# Mutating an antibody Fv against ribosomal protein uL18

The target is uL18, a protein of the large ribosomal subunit, from the Patescibacteria group. Its site spans a helix, several strands and the adjoining loops.

Target sequence: MIHQVTIKQRRSKRVARIRAALVGSVRRPRLAIFRSHRSLYGQLIDDEKQITIGSVKTGGTNTASGSALGTSIIDLCRKKKIKQLIFDRGGYKYHGVIKQVADTVREGGIIV

Starting Fv: VH: EVTLKESGPALVKPTQTLTLTCTFSGFLLSIDYVVVGWIRQPPGKALEWLANILNEELIRYNPSLKNRLTISKDTSKNQVVLTMTNMDPVDTATYYCARVRNLVFDVWGQGTMVTVSS VL: DIQMTQSPSSLSASVGDRVTITCLASEDIDNNLAWYQQKPGKAPKLLIYAAETLQSGVPSRFSGSGSGTDYTLTISSLQPEDFATYYCQQYYSGPRTFGGGTKVEIK

All structures and binding effects here are computed predictions, not experimental measurements. Numbering is sequential along each chain, and antibody residues are marked VH or VL. Each trial mutates the best design so far, the incumbent, and is compared with it.

## VH leucine 54 to histidine

Is predicted binding preserved, improved or reduced by VH leucine 54 to histidine? Reduced. The leucine only grazes target Val23 and Asp47, and the mutant cannot be placed reliably. Such light contacts do not explain the loss.

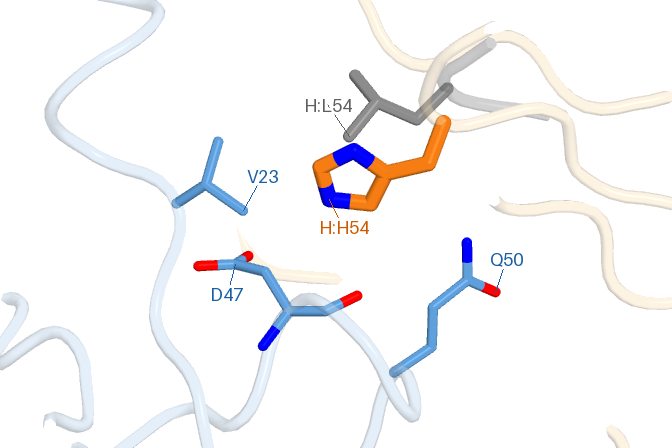
VH leucine 54 (gray) to histidine (orange), with target Val23, Asp47 and Gln50 (blue). Here and below, any dashes link polar atoms that lie close in one sampled model; a bond that most other predictions lack is treated as absent in the text.

## VL tyrosine 91 to tryptophan

Is VL tyrosine 91 to tryptophan tolerated? No, predicted affinity falls sharply. This CDR-L3 tyrosine brushes target Gln43 and Thr52, while the mutant has no dependable binding orientation. There may be too little room for a larger ring.

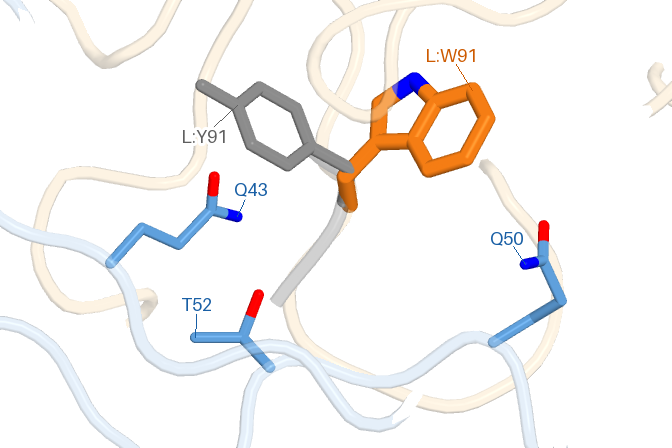
VL tyrosine 91 to tryptophan, overlaid on the earlier pose, with target Gln43, Gln50 and Thr52.

## VL tyrosine 49 to tryptophan

Is VL tyrosine 49 to tryptophan likely to hurt the interaction? No, it is predicted to stay about the same. Either ring at this framework position rests against target Phe34, though VH Ile31 loses contact with target Val15. The incumbent stays.

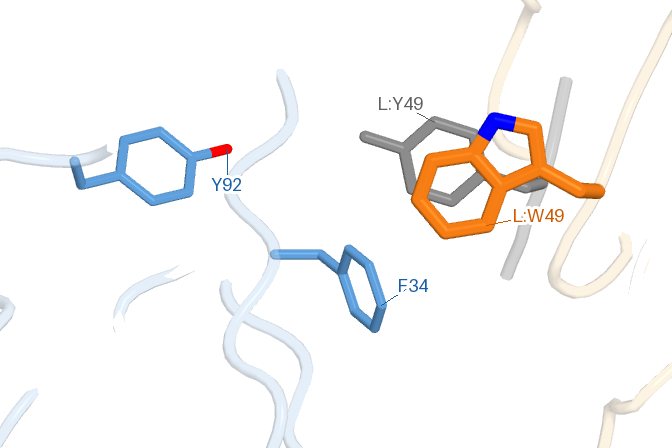
VL tyrosine 49 to tryptophan, with target Phe34 and Tyr92.

## VH arginine 60 to tryptophan

Would VH arginine 60 to tryptophan mature affinity? No, it erodes predicted affinity. The CDR-H2 arginine hydrogen-bonds to the backbone of target Lys49 and lies against target Gln50. The mutant's placement is uncertain, perhaps because a rigid ring cannot reproduce that reach.

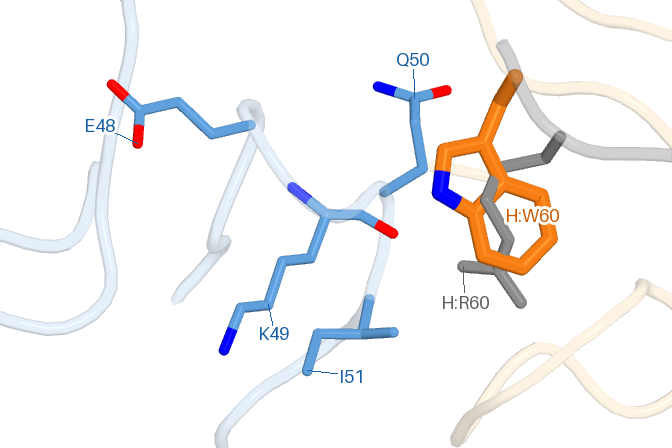
VH arginine 60 to tryptophan, with target Glu48, Lys49, Gln50 and Ile51.

## VL tyrosine 92 to histidine

Does VL tyrosine 92 to histidine preserve, improve or reduce binding? Predicted binding is preserved. Tyrosine skims target Ile51 and Thr52, and histidine skims only the latter, suggesting this side chain contributes little. VL Asn32 loses its bond to target Thr52, and VH Ile31 its contact with target Val15. The mutation is not kept.

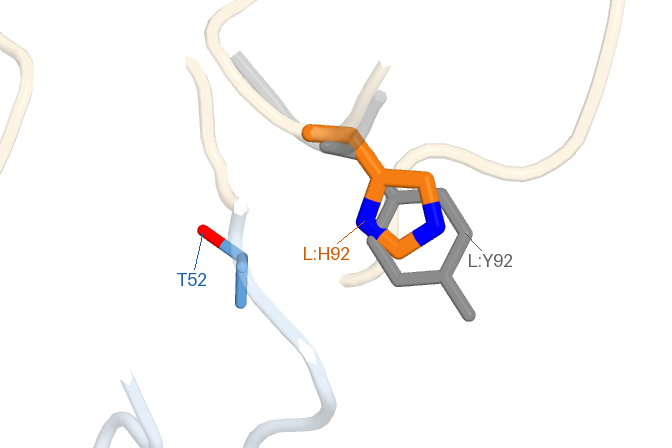
VL tyrosine 92 to histidine, with target Thr52.

## VH valine 35 to alanine

Is VH valine 35 to alanine tolerated? Yes, with computed affinity essentially unchanged. Alanine gives up valine's packing against target Gln50. New hydrogen bonds may compensate: VH Asn52 and the VH Leu58 backbone reach that glutamine, and VH Arg60 reaches the target Glu48 backbone. The incumbent keeps valine.

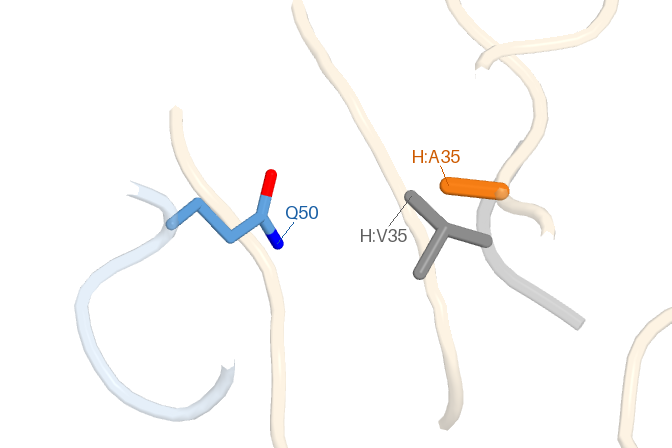
VH valine 35 to alanine, with target Gln50.

## VL glutamate 52 to tryptophan

Should VL glutamate 52 to tryptophan be expected to hurt binding? Yes, it likely does. This CDR-L2 glutamate forms salt bridges with target Arg38 and Lys57, and the mutant yields no reliable complex. A basic patch plausibly prefers a carboxylate to a neutral ring.

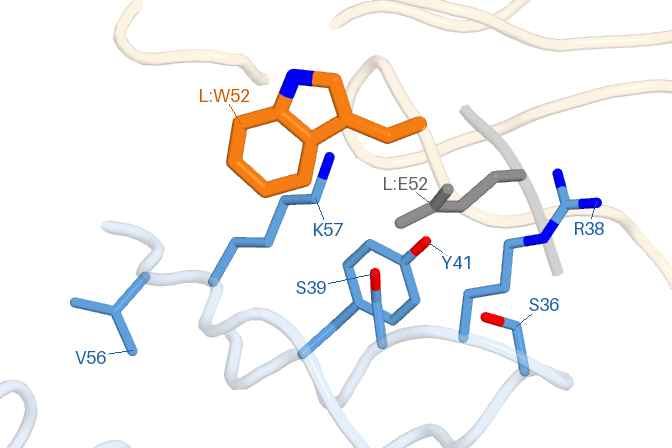
VL glutamate 52 to tryptophan, with target Arg38, Tyr41 and Lys57.

## VL arginine 96 to aspartate

Is VL arginine 96 to aspartate an affinity-maturing change? No, predicted affinity erodes badly. The CDR-L3 arginine hydrogen-bonds to the target Gln50 backbone, whereas the mutant cannot be positioned with confidence. Aspartate is shorter and cannot donate that bond, which may explain the loss.

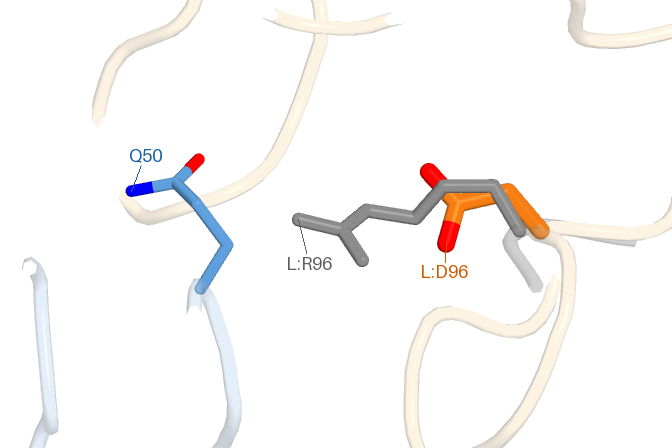
VL arginine 96 to aspartate, overlaid on the earlier pose, with target Gln50.

## VL tyrosine 49 to glutamate

Is modelled binding preserved, improved or reduced by VL tyrosine 49 to glutamate? Improved, and the mutant becomes the incumbent. Glutamate lies against target Phe34 as tyrosine does, so an aromatic ring seems optional. VH Ile31 loses contact with target Val15, and nothing in the contacts accounts for the gain.

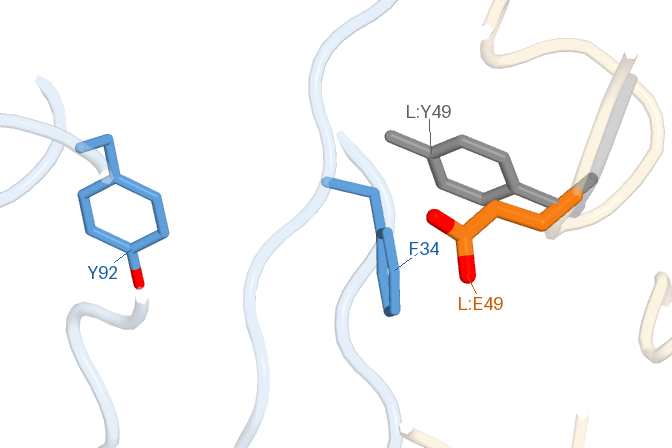
VL tyrosine 49 to glutamate, with target Phe34 and Tyr92.

## VH leucine 103 to methionine

Is VH leucine 103 to methionine tolerated? No, predicted affinity is lower. The CDR-H3 leucine nestles against target Ile45, Gln50, Ile51 and Thr52, of which methionine retains only Gln50 and Ile51. VL Asn32 and VL Tyr92 also lose interactions with target Thr52, and VL Arg96 its bond to the target backbone. Leucine's branched shape probably fits better.

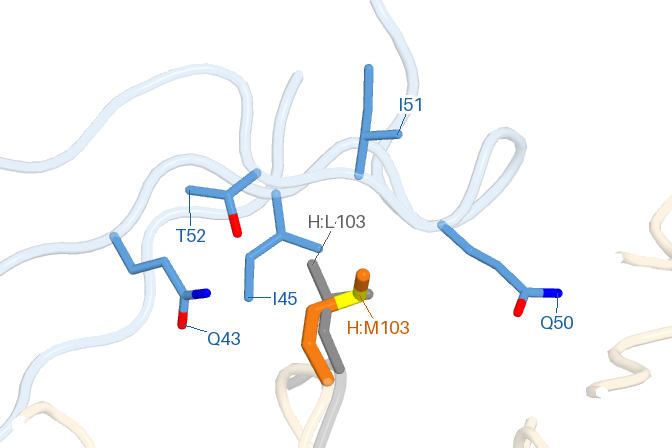
VH leucine 103 to methionine, with target Ile45, Gln50, Ile51 and Thr52.

## VL asparagine 31 to arginine, asparagine 32 to histidine and tyrosine 92 to phenylalanine

Are these three mutations together likely to hurt the interaction? Yes, it is predicted to weaken. In the incumbent, VL Asn31 touches target Tyr41, VL Tyr92 touches target Thr52, and VL Asn32 hydrogen-bonds to target Tyr41, Gln43, Thr52 and Ser55. The mutant's position is unresolved. Larger CDR-L1 side chains may crowd the strands, but no single mutation can be blamed.

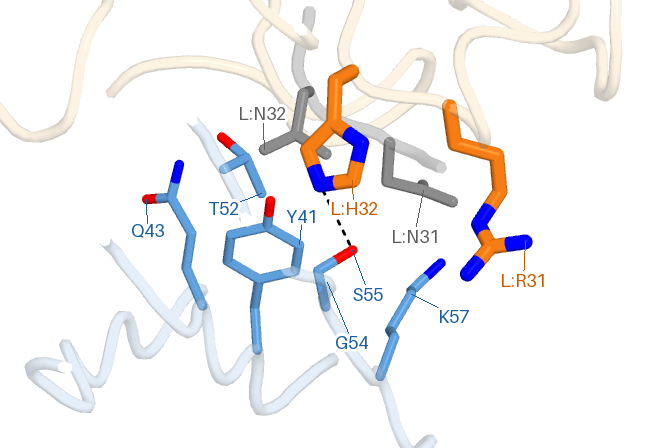
VL asparagine 32 to histidine and asparagine 31 to arginine, with target Tyr41, Gln43, Thr52 and Ser55.

## VH leucine 103 to lysine, VL asparagine 31 to valine and VL arginine 96 to tyrosine

Would this combination mature affinity? No, computed affinity drops steeply, and no trustworthy complex emerges. It replaces the leucine beside target Ile45 and Ile51, the asparagine against target Tyr41, and the arginine bonded to the target Gln50 backbone. Burying lysine's charge and losing that bond could each be costly, but their effects cannot be separated.

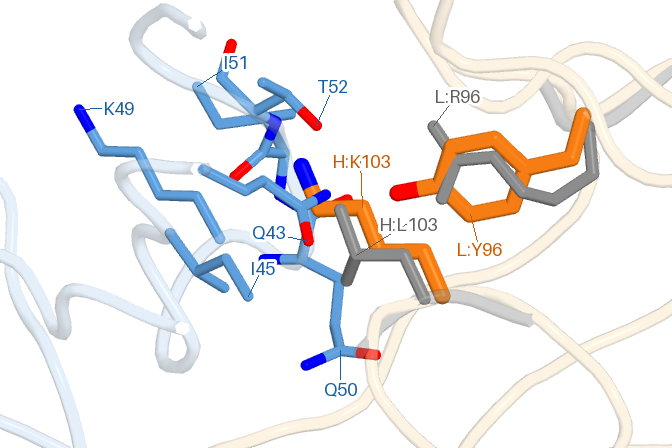
VH leucine 103 to lysine and VL arginine 96 to tyrosine, overlaid on the earlier pose, with target Ile45, Gln50 and Ile51.

## VL asparagine 31 to leucine, glutamate 49 to tyrosine and threonine 53 to valine

Do these mutations together preserve, improve or reduce binding? Predicted binding improves, and all three enter the incumbent. VL Leu31 keeps the contact with target Tyr41 and adds target Lys57. The restored VL Tyr49 still meets target Phe34. VL Val53 grazes target Arg35 and Ser36, as threonine does, without its light touch on target Phe34. VL Asp30 loses hydrogen bonds to target Tyr41 and Ser55. Added nonpolar packing may help, though no mutation is isolated.

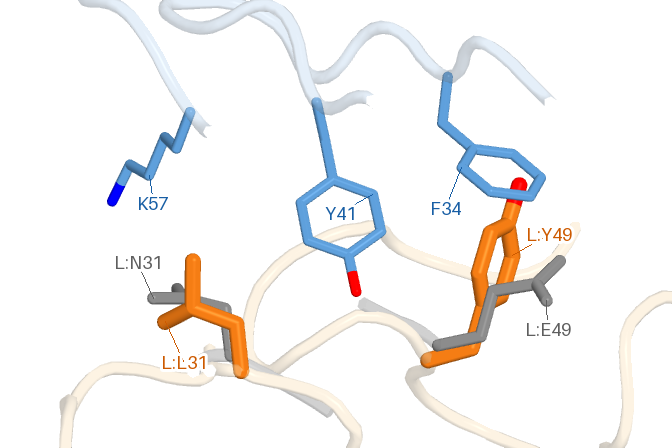
VL asparagine 31 to leucine and glutamate 49 to tyrosine, with target Phe34, Tyr41 and Lys57.

## VL asparagine 32 to serine

Is VL asparagine 32 to serine tolerated? Yes, and predicted affinity even rises greatly, making this the incumbent. Serine keeps the bond and packing with target Thr52 but drops bonds to target Tyr41, Gln43 and Ser55.

VL Asp30 now meets target Gly54, and VL Leu31 trades target Tyr41 and Lys57 for Ser55. VH Arg60 shifts its bond from the backbone of target Lys49 to that of Glu48. The smaller residue may let CDR-L1 settle against the strand, outweighing the lost hydrogen bonds.

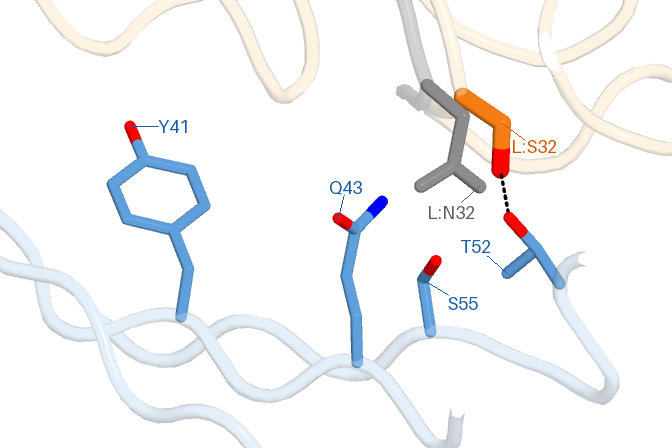
VL asparagine 32 to serine, with target Tyr41, Gln43, Thr52 and Ser55.

## VL serine 32 to asparagine, glutamate 52 to isoleucine and tyrosine 91 to aspartate

Is this set of mutations likely to hurt binding? Yes, the predicted loss is large. In the incumbent, VL Ser32 bonds to target Thr52, VL Glu52 to target Tyr41 and Lys57, and VL Tyr91 to target Gln43 and Thr52. The mutant has no clear placement. Undoing the serine probably contributes, while the other mutations' shares are unknown.

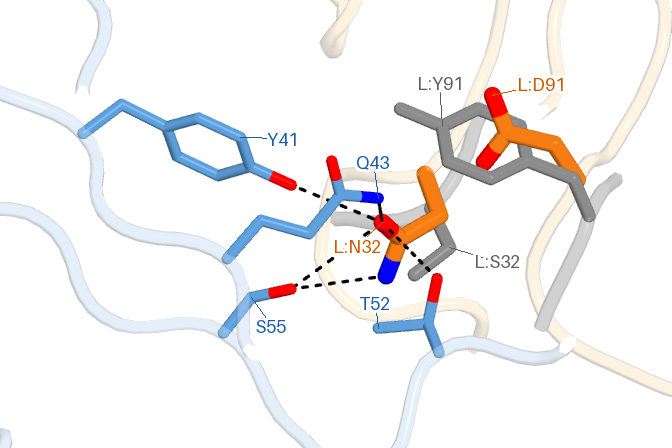
VL serine 32 to asparagine and tyrosine 91 to aspartate, with target Tyr41, Gln43, Thr52 and Ser55.

## VL leucine 31 to aspartate

Would VL leucine 31 to aspartate mature affinity? No, it severely erodes modelled affinity. Leucine rests on target Ser55, whereas aspartate only brushes target Tyr41 and Lys57. VL Ser32 loses packing with target Thr52, as do VL Ala50 and VL Val53 with target Phe34. Another negative charge near VL Asp30 may unsettle these loops.

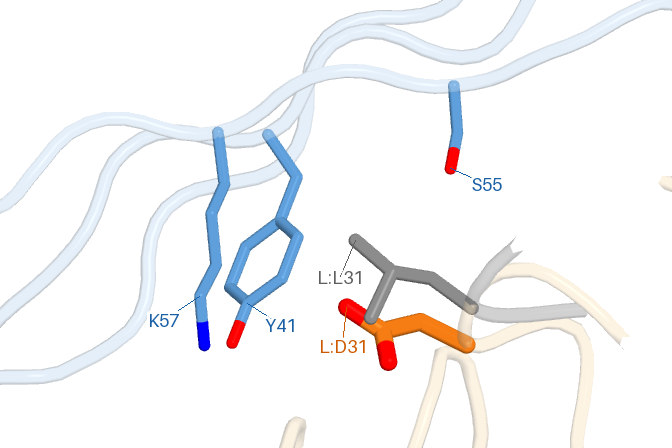
VL leucine 31 to aspartate, with target Tyr41, Ser55 and Lys57.

## What this target wants from a binder

The best design carries VL asparagine 31 to leucine, asparagine 32 to serine and threonine 53 to valine. It is predicted to bind far better than the start, with a confidently modelled interface.

Final Fv: VH: EVTLKESGPALVKPTQTLTLTCTFSGFLLSIDYVVVGWIRQPPGKALEWLANILNEELIRYNPSLKNRLTISKDTSKNQVVLTMTNMDPVDTATYYCARVRNLVFDVWGQGTMVTVSS VL: DIQMTQSPSSLSASVGDRVTITCLASEDIDLSLAWYQQKPGKAPKLLIYAAEVLQSGVPSRFSGSGSGTDYTLTISSLQPEDFATYYCQQYYSGPRTFGGGTKVEIK

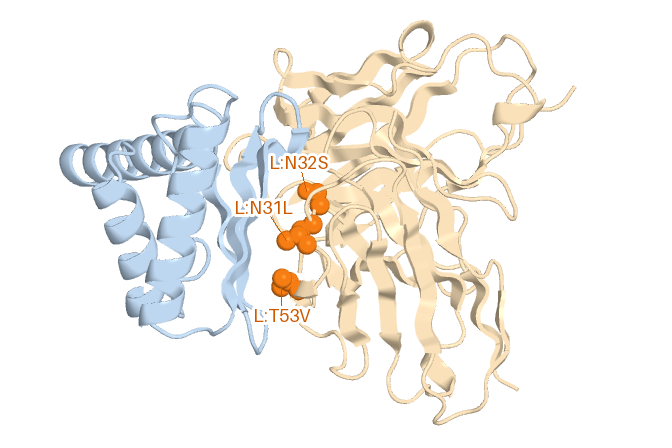
The final complex, with the target pale blue, the Fv pale orange and side chains that differ from the start as orange spheres.

The predictions favor a close fit along the target strand from Gln50 to Ser55. That means branched, nonpolar VH Leu103 against target Ile45 and Ile51, small, polar VL Ser32 at target Thr52, and VL Leu31 at target Ser55. They also favor keeping VL Tyr91 beside target Gln43, acidic VL Glu52 near target Lys57, and VH Arg60 and VL Arg96 as long hydrogen-bond donors to the target backbone.

On the helix, VH Asp32 pairs with target Arg19 and VH Tyr33 packs alongside, though neither is tested. VH position 35 and VL positions 49 and 92 accept the single substitutions tried.

The predictions disfavor tryptophan at VH 60, VL 52 or VL 91, aspartate at VL 31 or VL 96, histidine at VH 54, and methionine at VH 103. At VL 32, fit appears to matter more than additional hydrogen bonds.